Nanobody substitutions against a tetratricopeptide repeat protein

The surface this nanobody covers is mostly helical: a hydrophobic patch with a tyrosine, bordered by polar side chains and a glutamate in a loop. It belongs to a tetratricopeptide repeat family protein from Bacillaceae, and the sequence shown may be just one domain. All structures and binding effects here come from computation, not measurement.

Target sequence: MEKLDEPDVHFMLGMSYYQLGSLPHALSSLKRAVELNGDDVDARFQYGLCLAQLEQVDEALNEFRQVVEKDKNHADAFFNLGVAYAYKDQVQLALDSFNQALDIQPGHMLAANGKKTIENALK

Starting nanobody: QVQLQESGGGLVQAGGSLRLSCAASGTTLLIESMGWYRQAPGKEREFVATIANDGSTNYADSVKGRFTISRDNAKNTVYLQMNSLKPEDTAVYYCAVDELGFIPRTYWGQGTQVTVSS

Modelled complex:
């Protein structure tokens, strides 16, 4: 009968590794899922999160940017962009990203906290 | 990615004063709060004082009126001025920093020994 699509298998495997805390294996599986279906916003977002948790900030930033290019209403991706820019000391880009998350979802507490934290650091 | 450098511990007589410092370096833009904890031998680590990036402070009841926390955001440094020290203040004092990152994280210093002799 119908099989799961190959990218969905890699995505599910990657998520299982992620939940188990096996980040290098999660990263390999999520990378494969994105390679096989580059338009899967959910897989790309999860791949970005895995990169971020492994402290691969430049790579995570690239993936989150691609998420928001395909889904302009992805508030969590804008939040994570803001964090990535903050780690790179790109203050205005971090603030712009947090503000975009708040424009999409005014109740986004993490983005509000990130904005306040940076604003207070600049005083 | 936050590194903490503590200083200012040592031996002091009861009634004396010490000032602890803790400088944060690395990726510091997302630091929300900085604080001090202490651990006496055989005891649990306990809260001493914290200061948020907006300047608001909180103190354990046992140190109110004797200890003052302050921070210099430009230097990413937190200070603990400890006055009227008592033998029960003897402990290893740890700097702690709370960061808003991809995952909320607390960074800990290596600790500095404070010994108050009677």
């Amino acid at each position: 009968m119908e099989k799961l699509d190959e990218p969905d298998v890699h995505f599910m495997l990657g998520m299982s590794y992620y939940q188990l805390g096996s980040l290098p294996h999660a990263l390999s599986s999520l990378k494969r899922a994105v390679e096989l279906n580059g338009d899967d916003v959910d897989a790309r977002f999860q791949y970005g999160l895995c990169l971020a948790q492994l402290e691969q900030v430049d790579e995570a930033l690239n993936e989150f940017r691609q998420v928001v290019e395909k889904d302009k209403n992805h508030a969590d991706a804008f939040f994570n962009l803001g964090v990535a820019y903050a780690y790179k000391d790109q203050v205005q880009l971090a603030l712009d990203s947090f503000n975009q998350a708040l424009d999409i979802q005014p109740g986004h507490m993490l983005a509000a906290n990130g904005k306040k934290t940076i604003e207070n650091a600049l005083k | 990615q936050v590194q903490l450098q503590e200083s200012g511990g040592g031996l002091v007589q009861a009634g004396g004063s010490l000032r602890l410092s803790c400088a944060a370096s690395g990726t510091t833009l997302l630091i929300e709060s900085m604080g001090w904890y202490r651990q006496a031998p055989g005891k649990e680590r306990e809260f001493v004082a914290t200061i948020a990036n907006d300047g608001s402070t909180n103190y354990a009841d046992s140190v109110k009126g004797r200890f003052t926390i302050s921070r210099d955001n430009a230097k990413n440094t937190v200070y603990l001025q400890m006055n009227s020290l008592k033998p029960e203040d003897t402990a290893v004092y740890y700097c702690a920093v709370d960061e808003l990152g991809f995952i909320p994280r607390t960074y800990w210093g290596q600790g500095t020994q404070v010994t108050v002799s009677s």

Residues are numbered sequentially along each chain, not by an antibody scheme. Every substitution is in the binder, and each mutant is built from and compared with the running best, initially the starting nanobody.

1. Q: Could G101->I boost predicted affinity for the target? A: No, it is expected to reduce binding. G101, in CDR3, only grazes the target's F79, V83 and Y87, and the isoleucine mutant has no reliable pose. A branched side chain may crowd this spot, or the loop may need glycine's flexibility. G101 stays.

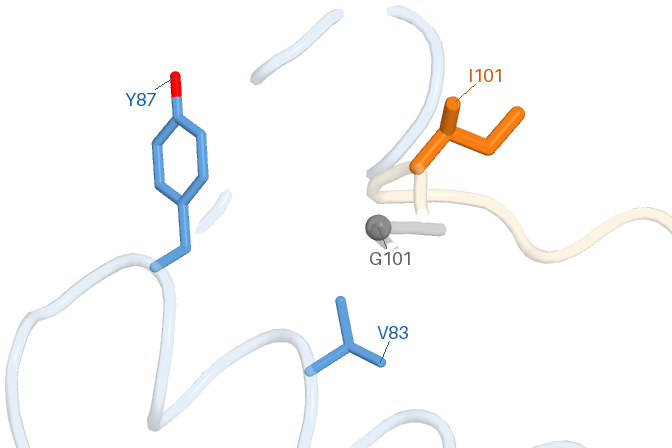
G101->I near target V83 and Y87, with the old residue gray, the new one orange and the target's residues blue. Each close-up shows one of several predicted models, with close polar atoms joined by dashes; a bond that most other predictions lack is treated as absent in the text.

2. Q: Does the F102->M mutant gain or lose predicted affinity? A: It loses predicted affinity. The ring of F102, in CDR3, rests against the target's A52, N80, V83, A84 and Y87. With methionine the binder cannot be placed confidently, so the contacts do not show why this flexible hydrophobic chain fares worse. The substitution is dropped.

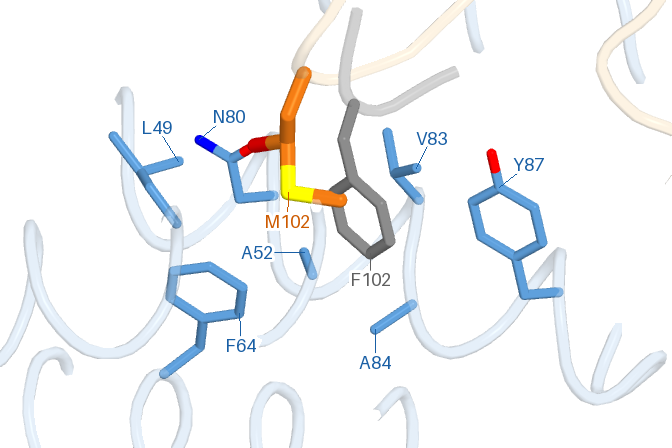
F102->M with target L49, A52, F64, N80, V83, A84 and Y87.

3. Q: Is modelled binding diminished in the L30->V mutant? A: Yes, it is predicted to weaken. L30, in CDR1, fits among the target's V83, A86, Y87 and I118. Valine yields no dependable pose, perhaps because it is too short to fill that hydrophobic space. L30 is retained.

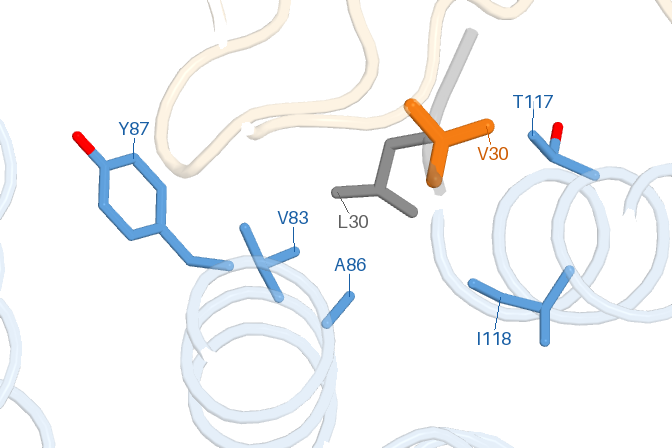
L30->V with target V83, A86, Y87, T117 and I118.

4. Q: Could L29->S strengthen predicted binding? A: No, computed binding falls. L29, also in CDR1, covers the target's A86, V91 and I118, and the serine mutant's position is uncertain. A small polar side chain probably leaves these nonpolar residues poorly covered. The running best is unchanged.

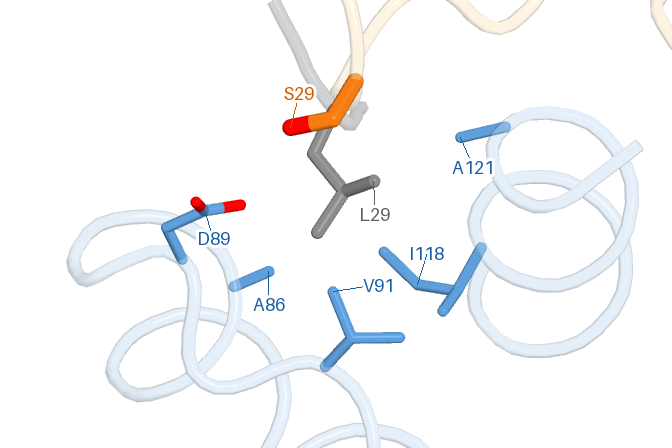
L29->S with target A86, D89, V91, I118 and A121.

5. Q: Compared with the running best, does F102->L gain or lose modelled affinity? A: It loses modelled affinity. No trustworthy pose replaces the one in which the CDR3 ring meets target residues such as V83 and Y87. Taken with methionine, this suggests that hydrophobicity alone is not enough here. F102 stays for the next mutant.

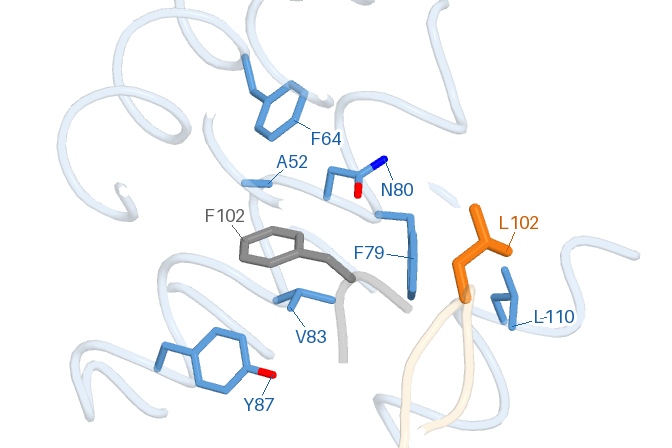
F102->L, laid onto the earlier design's pose, with target A52, F64, F79, N80, V83, Y87 and L110.

6. Q: Is predicted binding diminished by N53->S? A: No, it is predicted to improve. At this CDR2 position, both asparagine and serine hydrogen-bond to and lie against the target's N120. The gains are elsewhere: binder E32 now hydrogen-bonds to target T117, and binder N73, in the framework, to the backbone of N120. The shorter side chain may let these neighbours settle closer. This mutant becomes the running best.

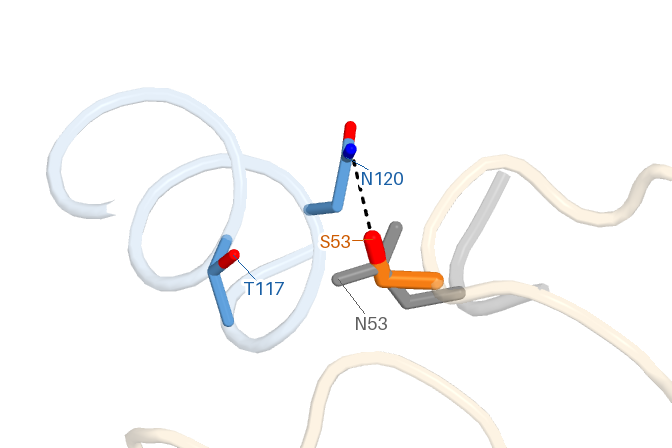
N53->S with target T117 and N120.

7. Q: Could L29->S and E99->R together boost predicted affinity? A: No, expected binding drops sharply. In the running best, L29 of CDR1 touches the target's A86 and V91, while E99 of CDR3 leans on and hydrogen-bonds to Y87. The mutant has no reliable pose. L29->S is already unfavorable on its own, so this result cannot condemn the arginine. Neither is kept.

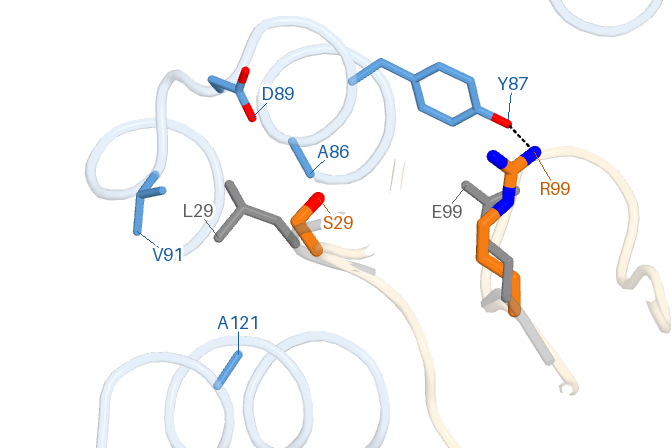
L29->S and E99->R with target A86, Y87, D89, V91 and A121.

8. Q: Does L100->I gain or lose computed affinity? A: It gains computed affinity. Leucine at this CDR3 position contacts the target's N113, and isoleucine reaches F79 as well. Binder L30 also picks up target F98, although the bond from binder E32 to T117 disappears. Branching nearer the backbone seems to fit this surface better. I100 is carried forward.

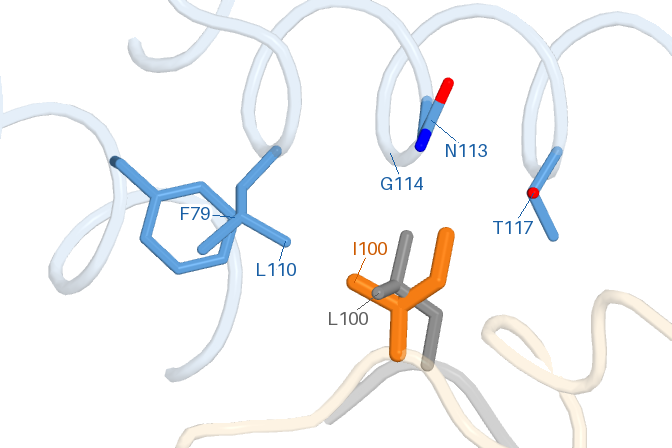
L100->I with target F79, L110, N113, G114 and T117.

9. Q: Is modelled binding diminished when T27->S is combined with F102->Q? A: No, modelled binding is enhanced. In CDR1, S27 lies against the target's Y87, as threonine does. In CDR3, glutamine gives up the ring's broad hydrophobic contacts, instead touching target L49 and hydrogen-bonding to N80. Binder I100 gains target G114, while binder L30 loses Y87. An amide can pair with N80 as methionine and leucine cannot, which may matter, but neither substitution is tested alone. Both enter the running best.

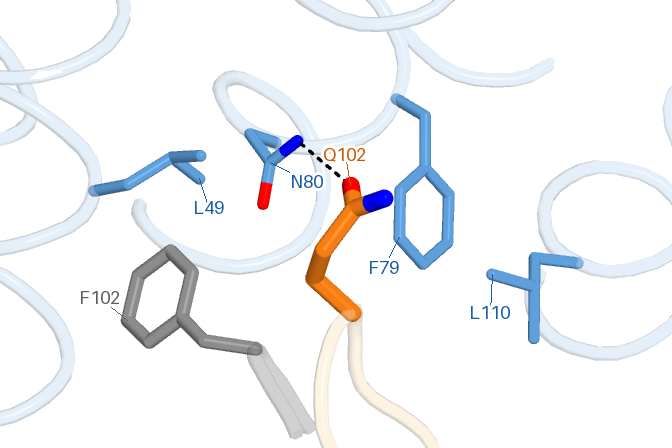
F102->Q, with the old binder laid onto the new pose, beside target L49, F79, N80 and L110.

10. Q: Could S27->V with I100->L raise predicted affinity? A: No, predicted binding is far weaker. Beforehand, S27 in CDR1 touches the target's Y87, and I100 in CDR3 spans F79, N113, G114 and T117. Afterwards no pose is dependable. Undoing the favorable isoleucine plausibly contributes, but valine's share is unknown. S27 and I100 remain.

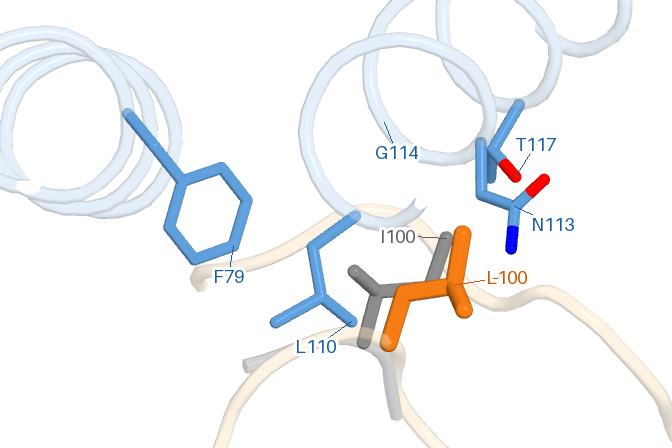
I100->L, with the mutant laid onto the earlier design's pose, beside target F79, L110, N113, G114 and T117.

11. Q: Does the S53->P mutant gain or lose predicted affinity? A: It loses predicted affinity. S53, in CDR2, hydrogen-bonds to the target's N120 through both side chain and backbone, whereas proline only brushes T117 and N120. Proline has neither a hydroxyl nor a backbone NH, which probably explains the loss. Serine is retained.

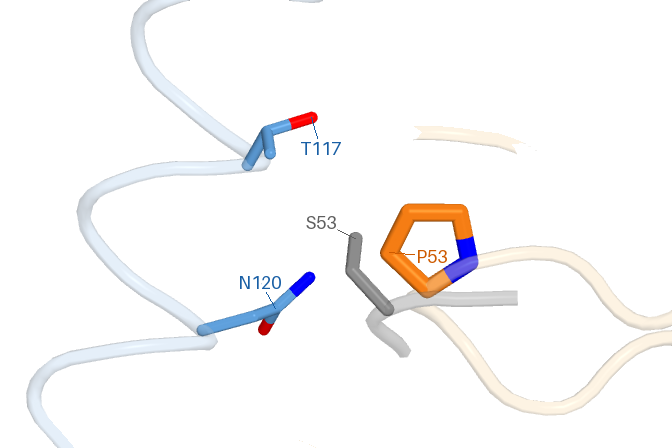
S53->P with target T117 and N120.

12. Q: Is computed binding diminished in the E32->K mutant? A: Yes, computed binding declines. In the current running best, E32 of CDR1 again hydrogen-bonds to the target's T117, while lysine hardly reaches it. The threonine hydroxyl seems better served by a carboxylate acceptor than by a long, positive donor. E32 stays.

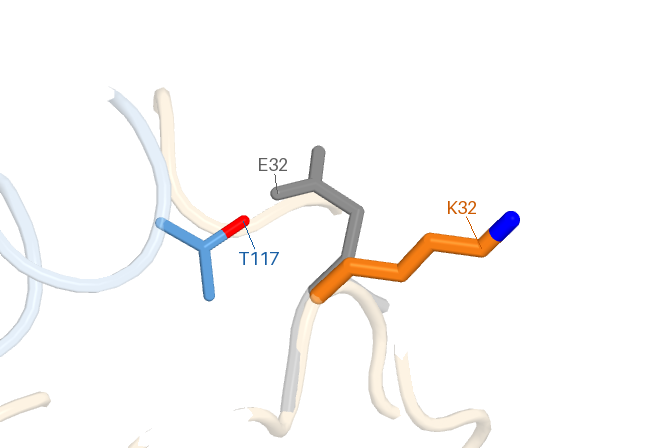
E32->K with target T117.

13. Q: Could E99->R and P104->I, both in CDR3, boost modelled affinity? A: Yes, they are predicted to boost binding. Arginine still rests on the target's Y87, but trades glutamate's hydrogen bond there for a salt bridge with target E55. Neither proline nor isoleucine at 104 makes a lasting target contact, and target G114 passes from binder I100 to L30. The new charge pair is a plausible cause, though removing proline could also alter the loop. Both substitutions are carried forward.

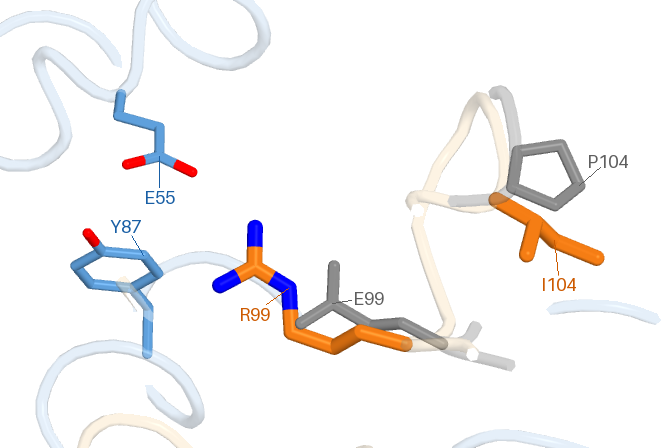
E99->R and P104->I with target E55 and Y87.

14. Q: Does Y107->W gain or lose expected affinity? A: It gains expected affinity. Tyrosine, at the end of CDR3, hydrogen-bonds to the target's E55, while tryptophan lies against that residue instead. Binder R105 also loses a hydrogen bond to the backbone of target Q53. The larger ring may offer useful surface, but the contacts do not clearly explain the gain. W107 joins the running best.

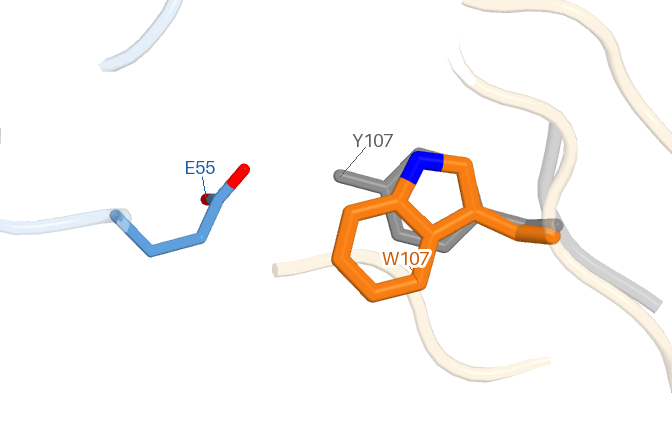
Y107->W with target E55.

15. Q: Is predicted binding diminished by L29->M together with L30->W? A: Yes, it is predicted to fall steeply. In CDR1, L29 covers the target's A86, V91 and I118, and L30 nestles among V83, A86, Y87, F98, G114, T117 and I118. The mutant cannot be placed reliably. Tryptophan may be too bulky for so enclosed a site, although methionine could share the blame. Both leucines stay.

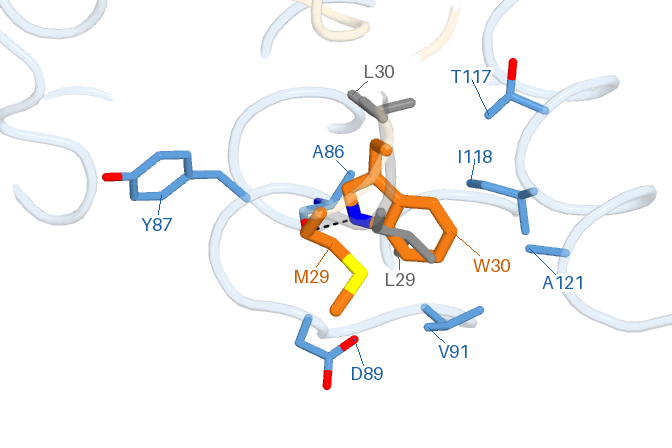
L29->M and L30->W with target A86, Y87, D89, V91, T117, I118 and A121.

The best design overall is mutant 14, carrying T27->S, N53->S, E99->R, L100->I, F102->Q, P104->I and Y107->W. It is predicted to bind far better than the starting nanobody, with a confidently modelled interface.

Final nanobody: QVQLQESGGGLVQAGGSLRLSCAASGSTLLIESMGWYRQAPGKEREFVATIASDGSTNYADSVKGRFTISRDNAKNTVYLQMNSLKPEDTAVYYCAVDRIGQIIRTWWGQGTQVTVSS

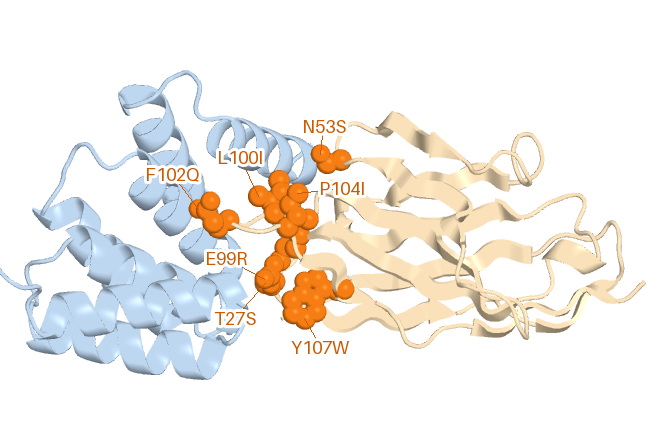
The whole final complex, with the target pale blue, the binder pale orange and side chains that differ from the start as orange spheres.

For this target, the predictions favor leucines at binder positions 29 and 30, covering the hydrophobic patch around target V83, A86, V91 and I118. Beside them, target Y87 meets binder S27, R99 and the backbone of I100. Isoleucine is preferred over leucine at 100, near target N113 and T117, and glycine over isoleucine at 101.

At the polar edges, the predictions favor hydrogen-bonding partners: binder S53 and N73 for target N120, binder E32 for T117, and binder Q102 for N80. The target's acidic E55 is met by binder R99 and R105, with W107 alongside and the backbone of Q1 bonded to it. Support for S27, R99, Q102 and I104 comes only from paired substitutions.

The predictions argue against shrinking either CDR1 leucine, introducing M29 and W30 together, or pairing V27 with L100. They also disfavor lysine at 32, proline at 53, and methionine or leucine at 102.